The target is the methylated-DNA-[protein]-cysteine S-methyltransferase DNA binding domain-containing protein from Corynebacterium.

Target sequence: MEGVPPRSEKAKANVERVQALVQSIPPGNVTTYGEIGKATGVGARYVGWVMRVHGADLPWWRVLRADGSPHDPERVWPRWEDEGIGRLASGKADMRAHGLDARDLRALVGRKED

Starting minibinder sequence: SITREFERRLDEFEEEGEIDFDNEDDVGNFIHIFEDETEDLVEDMDDEEFLRKAQRLLDIYRRGGKRATVRAFRREFR

Predicted starting complex, target first:
């Protein structure tokens, strides 16, 4: 019998879509859990779960809360500095200059396939 | 109702194979279903509170199965 249950394949597909999208975010850009969710068809908190479990090898410093605040500023801010991501006085990212929305994110993945 | 749809999706989840609550991707899929079916109700909920509720339902599922979980969901989200 084949050893791969259907549920594992569906769950793996969701994880893989989120991972691929996060990997496609260029240096110098950021997005939010919510925008990733919109682009991949899952919820923002599911995206957060994927980042917690599978995010160590992803550009986690480019994935932010809805208001542009980073999860872990001390680890994130040096990475932003390296990539030229502007930080507001509040400590949040300059989302106008650097933010990608769901449409932008889908275009990144679609461009790769074309 | 949202409870009926939540139960239906848990039925589908169990139908596809035995749930492994030590598997992070199976846990993730539960979180996906829970979030998807409670979308409007949890929209403004604090993320820490959301995770506590999700974990509580997962614990109920592990100990008492789907029926107990659906009962707990109905009690909270009606």
């Amino acid at each position: 019998m084949e050893g791969v249950p259907p549920r594992s394949e569906k769950a793996k597909a969701n994880v893989e879509r989120v991972q691929a999208l996060v990997q496609s975010i260029p240096p110098g850009n950021v997005t939010t859990y919510g925008e990733i969710g919109k682009a991949t068809g899952v919820g923002a908190r599911y995206v957060g779960w994927v980042m917690r479990v599978h995010g160590a090898d992803l550009p986690w410093w480019r994935v932010l809360r809805a208001d542009g605040s980073p999860h872990d500023p001390e680890r994130v801010w040096p990475r932003w500095e390296d990539e030229g991501i502007g930080r507001l006085a509040s400590g949040k990212a300059d989302m106008r200059a650097h933010g990608l929305d769901a449409r932008d994110l889908r275009a990144l993945v679609g461009r790769k396939e074309d | 109702s949202i409870t009926r749809e939540f139960e239906r999706r848990l039925d589908e989840f169990e139908e596809e194979g035995e749930i492994d609550f030590d598997n992070e991707d199976d846990v993730g899929n539960f979180i996906h279903i829970f979030e998807d079916e409670t979308e409007d109700l949890v929209e403004d909920m604090d993320d820490e509170e959301f995770l506590r509720k999700a974990q509580r339902l997962l614990d109920i599922y592990r100990r008492g199965g789907k029926r107990a979980t659906v009962r707990a969901f109905r009690r909270e989200f009606r």

All structures and effects on binding described here are computed, not measured, and may be mistaken.

The first mutant, E16Q+I19T, gives a predicted loss relative to the starting design, which remains the reference. Both positions lie in a binder loop. E16 grazes target P5, P6 and R7, whereas Q16 reaches only P6, and T19 gives up the faint contact of I19 with R7. Removing a negative charge near an arginine may matter, but the contacts are weak and the two effects cannot be separated.

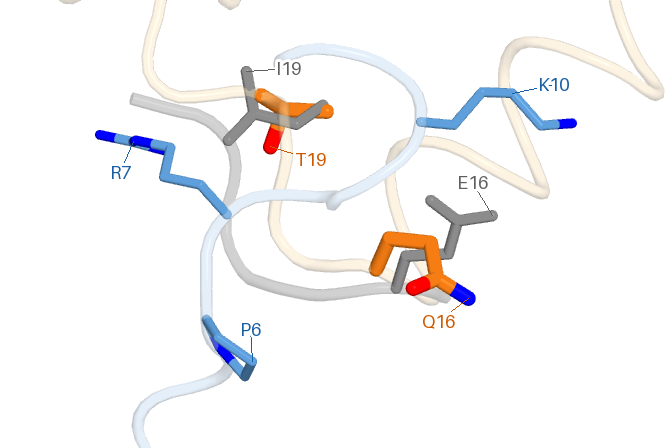
E16Q+I19T beside target P6, R7 and K10, with old side chains in gray, new ones in orange and target residues in blue. Dashes in these pictures mark polar contacts in a single prediction; only those that persist from model to model count as bonds in the text.

With D47L, computed binding goes down sharply. D47, in binder helix 3, forms a salt bridge with target R45. Leucine is similar in size but has no charge to pair with the arginine, and the mutant cannot be placed on the target with confidence. The missing ion pair is the likely cause.

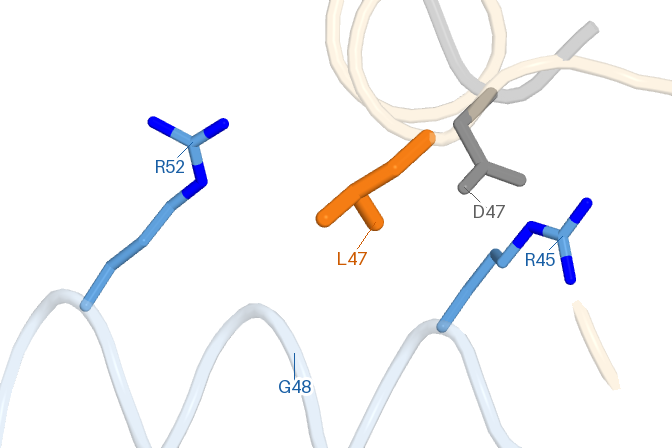
D47L with target R45, G48 and R52.

G17N+E35A brings a large predicted loss, and no reliable binding arrangement emerges. G17, in the binder loop, only brushes target R7. E35, in helix 2, lies against target G43 and R45 and hydrogen-bonds to the backbone of R45 and Y46. Alanine cannot make those bonds, which makes it the more obvious suspect, although replacing a flexible loop glycine could also contribute.

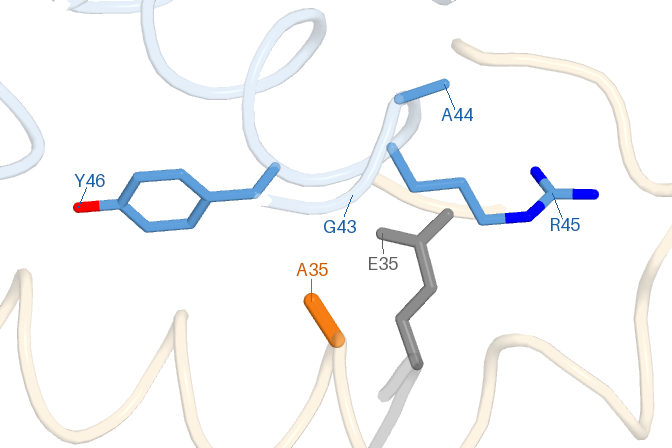
E35A with target G43, A44, R45 and Y46.

The conservative mutation E35D lowers computed binding. Aspartate keeps the packing and hydrogen bonds of E35 and even adds a salt bridge and a backbone hydrogen bond with target R45. Earlier in helix 2, however, binder E24 loses its backbone hydrogen bond to target W49, while binder D25 leaves target H54 and settles against S8, A11 and K12. The shorter side chain may reach its partners only by displacing the helix, at the expense of these more distant contacts.

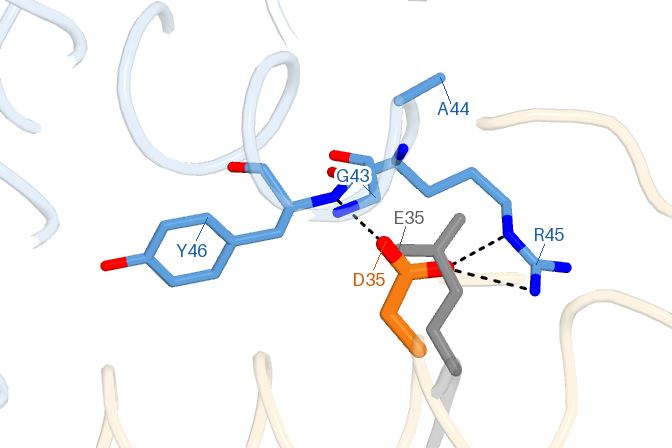
E35D with target G43, A44, R45 and Y46.

For E35W, the predicted loss is large. The mutant has no dependable position on the target, so its contacts cannot be read. A bulky indole probably fits poorly where glutamate approaches the backbone of target R45 and Y46, and it cannot accept hydrogen bonds as a carboxylate does.

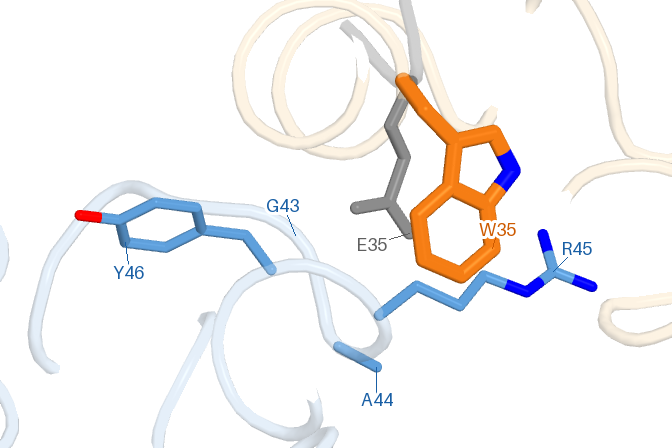
E35W, overlaid on the reference pose, with target G43, A44, R45 and Y46.

Computed binding also falls steeply with M45F. Binder M45, in the loop before helix 3, hydrogen-bonds to target R45 through its backbone. Phenylalanine could in principle keep that bond, so the contacts alone do not explain why the modelled complex becomes uncertain. The rigid ring may disturb the loop that holds the backbone in place.

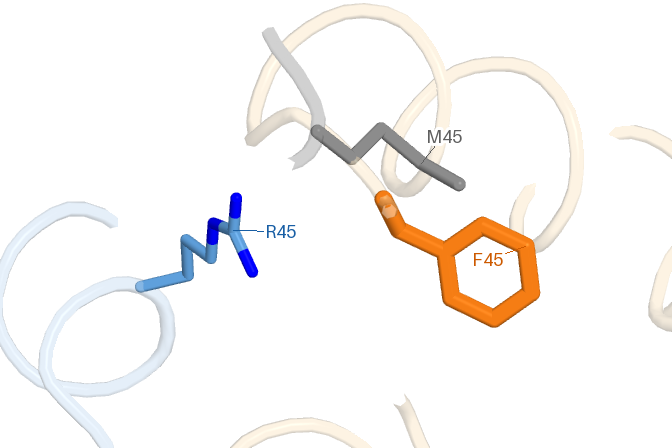
Binder mutation M45F, overlaid on the reference pose, with target R45.

G28M+F50Q produces a large predicted loss, again without a trustworthy model of the complex. G28, in binder helix 2, lightly touches target Y46 and W49, and F50, in helix 3, rests against target R45. Methionine may crowd the two aromatic residues, while glutamine removes a flat surface suited to packing against arginine. Either change could be responsible.

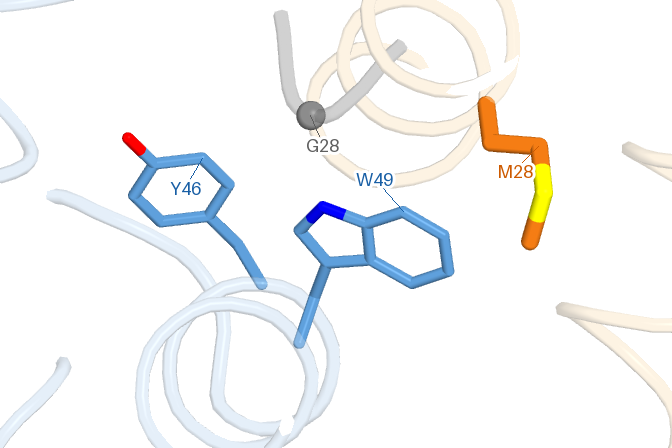
G28M, overlaid on the reference pose, with target Y46 and W49.

R78Q yields a predicted gain and becomes the reference. This is the binder's C-terminal residue, and neither arginine nor glutamine makes a lasting contact with the target, so the contacts do not account for the result. One possibility is that a lower positive charge suits a target surface bearing several arginines and lysines.

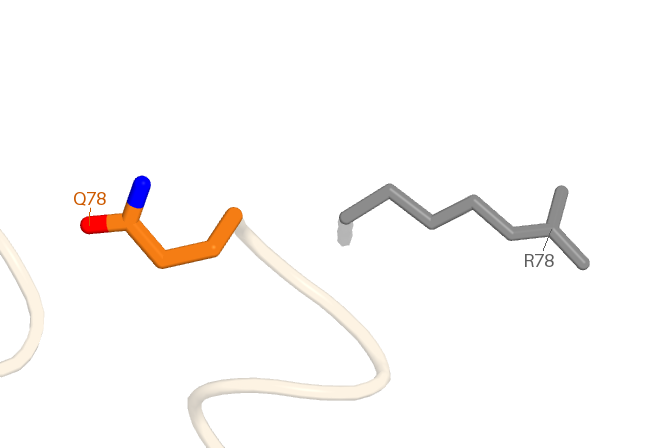
R78Q, with no target residue close enough to be drawn.

On the new reference, I19V+D47L sends computed binding far down. Binder I19 has no persistent contact here, and V19 only skims target R7. L47 replaces the salt bridge to target R45 with packing against Y33, R45 and G48, and the binder shifts. Binder F13 gains contacts with target R7 and D25 with K12, but the E24 bond to target W49, the D25 bond to H54 and the packing of E16 on S8 disappear. The result resembles that of D47L alone and leaves the effect of I19V unknown.

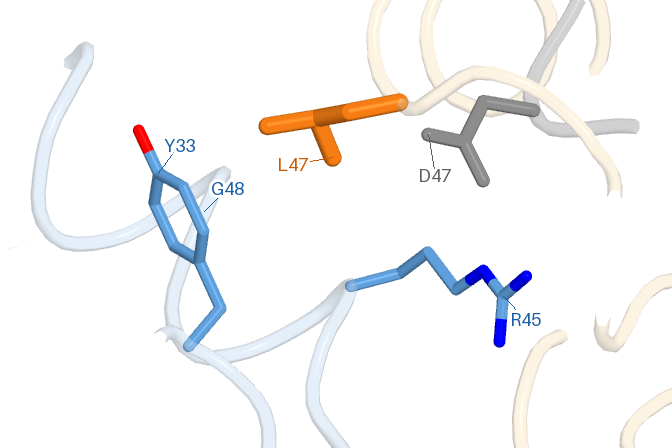
D47L with target Y33, R45 and G48.

Computed binding goes up with E16N+N29H, and both mutations join R78Q in the reference. Before the change, binder E16 packs against target S8 and hydrogen-bonds to it and to the backbone of E9; N16 merely grazes P6 and R7. In helix 2, H29 lies against target A11, as N29 did. The imidazole may cover that small side chain better while remaining polar, but the contacts offer no clear explanation, and neither mutation can be credited alone.

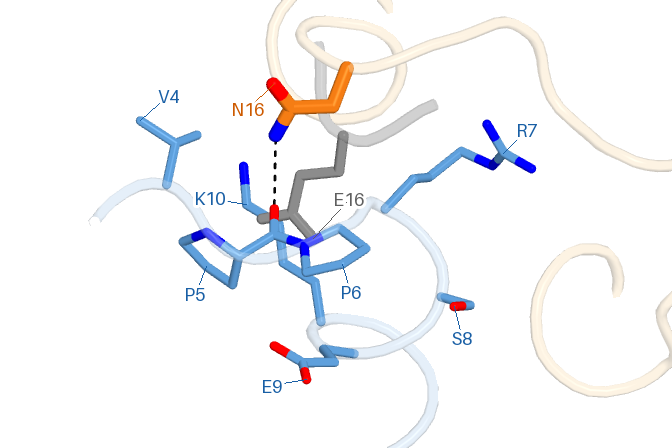
E16N beside the target segment from V4 to K10.

H32F+D47L results in a predicted loss. In binder helix 2, F32 keeps the packing of H32 against target V42 and Y46, a nonpolar patch that should accommodate either ring. L47 touches target R45 and G48 but forms no salt bridge. Binder E35 now supplies one to R45, binder E43 adds a backbone hydrogen bond to the same arginine, and binder I31 meets target Y46. These additions apparently fail to offset the missing D47 charge and the lost contacts of binder E24 with target W49 and of binder D25 with V15 and H54.

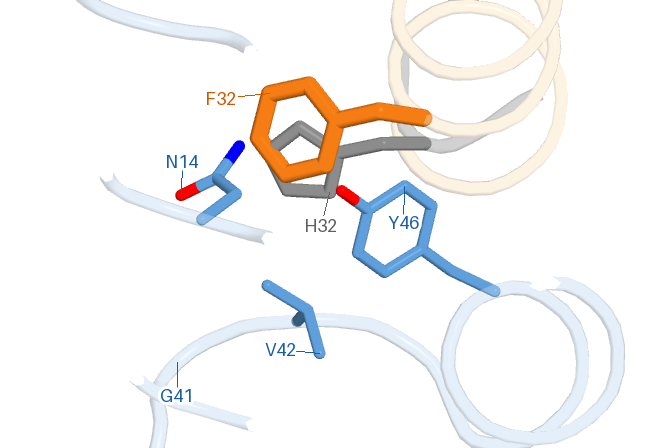
H32F with target N14, G41, V42 and Y46.

The charge reversal E35K causes a large predicted loss and leaves the binder's placement unresolved. Lysine cannot accept hydrogen bonds from the backbone of target R45 and Y46, and it brings a positive charge next to the arginine. Together with the other mutations at position 35, this suggests a need for both a carboxylate and the reach of glutamate.

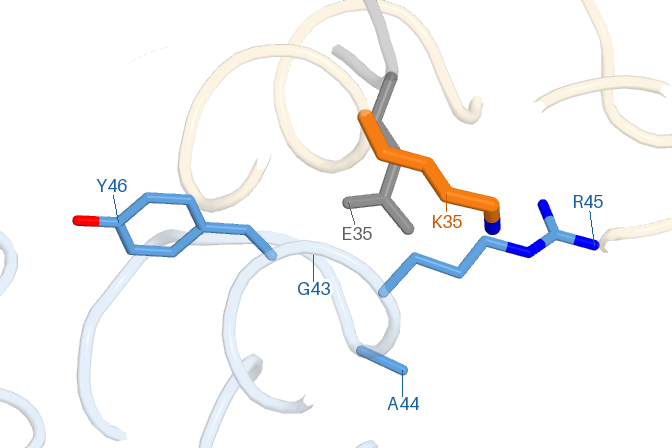
E35K, overlaid on the reference pose, with target G43, A44, R45 and Y46.

Under N16E+H29L, computed binding drops markedly. The restored binder E16 packs against target P6 and R7 and hydrogen-bonds to the R7 backbone, a closer association than N16 makes. L29 contacts target R7 in place of A11. Binder F13 also gains a backbone hydrogen bond to R7, while binder D25 loses its packing on target V15. Richer contact around R7 is evidently not enough, though this mutant does not show which mutation is at fault.

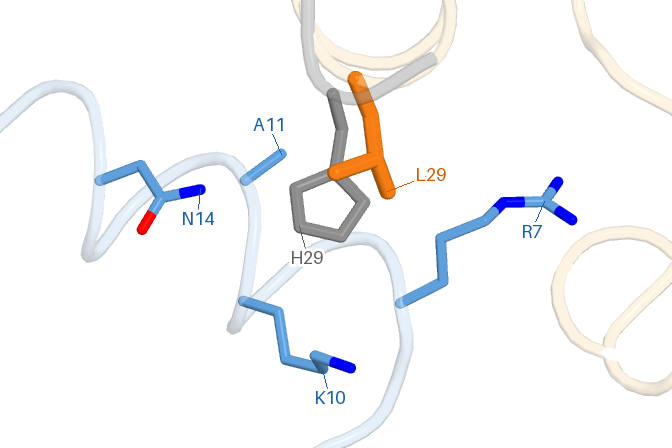
H29L with target R7, K10, A11 and N14.

H29L by itself gives a large predicted loss, so it could account for the preceding result without N16E. Leucine retains the contact with target A11 and adds one with R7, so lost packing is not the explanation. Target R7, K10 and N14 make the surroundings polar, which may favor histidine or asparagine over a purely hydrophobic side chain.

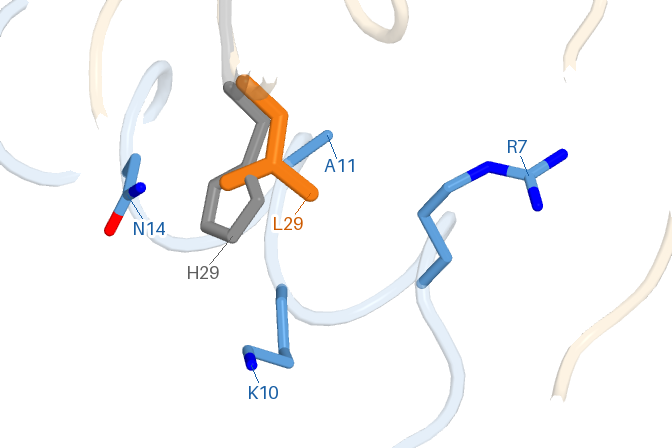
H29L alone, with target R7, K10, A11 and N14.

When D47L is made alone on the current reference, computed binding again goes far down. With the salt bridge to target R45 removed, no convincing complex is obtained. The milder loss of H32F+D47L on the same reference hints that F32 partly compensates, although H32F has not been examined by itself.

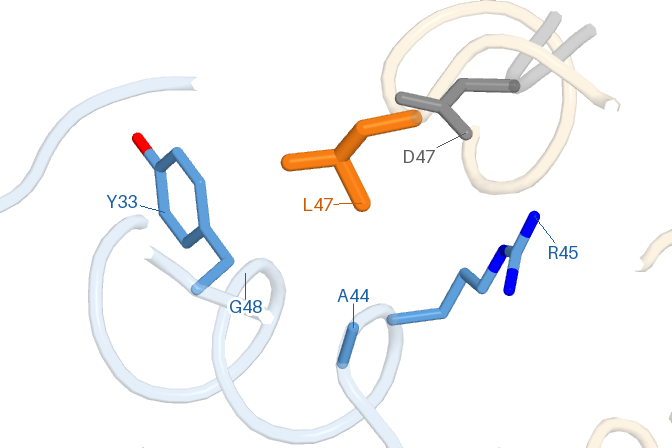
D47L with target Y33, A44, R45 and G48.

N23D leaves computed binding essentially unchanged, and the reference is kept. Position 23 lies in the binder loop just before helix 2, where neither asparagine nor aspartate holds a contact with the target. The added negative charge has no stable partner, which is consistent with its lack of effect.

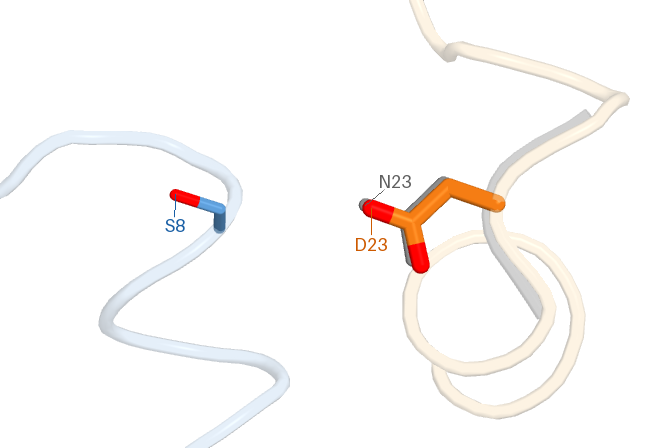
N23D with target S8.

The best design overall carries E16N+N29H+R78Q. It shows a large predicted gain over the starting design, and its interface is modelled with confidence.

Final sequence: SITREFERRLDEFEENGEIDFDNEDDVGHFIHIFEDETEDLVEDMDDEEFLRKAQRLLDIYRRGGKRATVRAFRREFQ

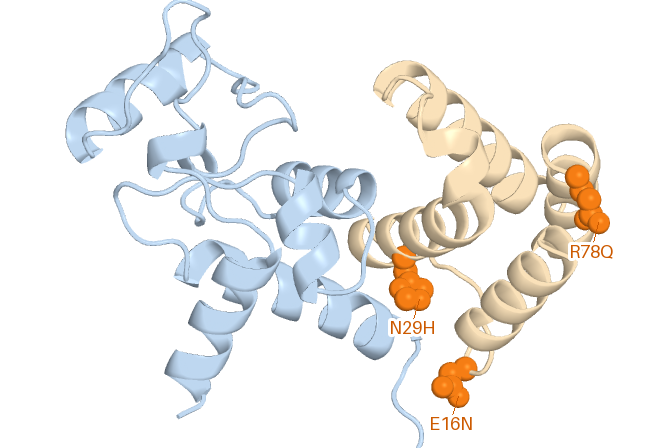
The final complex, with the target in pale blue, the binder in pale orange and the side chains that differ from the start as orange spheres.

The predictions favor a binder that surrounds target R45 with acidic side chains, backbone hydrogen bonds and aromatic packing. Binder position 35 is best as glutamate, which reaches the backbone of target R45 and Y46; aspartate is poorer, and tryptophan and lysine are much poorer. Binder position 47 favors aspartate for its salt bridge, and every mutant with leucine there is predicted to bind less well. The backbones of binder V42 and M45 and the ring of F50 complete this site, with methionine preferred to phenylalanine at position 45.

Binder helix 2 carries the rest of the modelled interface. V27 and I31 provide nonpolar packing against target W49, and H32 sets a ring against target V42 and Y46. At the start of the helix, binder E24 engages target W49, R52 and V53, D25 meets V15 and H54, and D26 pairs with R7. Position 29, against target A11, favors a polar residue such as histidine over leucine. Binder G28 and F50 are safest left in place, although they are only tested together, and glutamine is preferred to arginine at position 78, away from the interface. The predictions argue against trading the acidic partners of target R45 for hydrophobic contact, and against adding local contacts at the cost of those made by binder E24 and D25.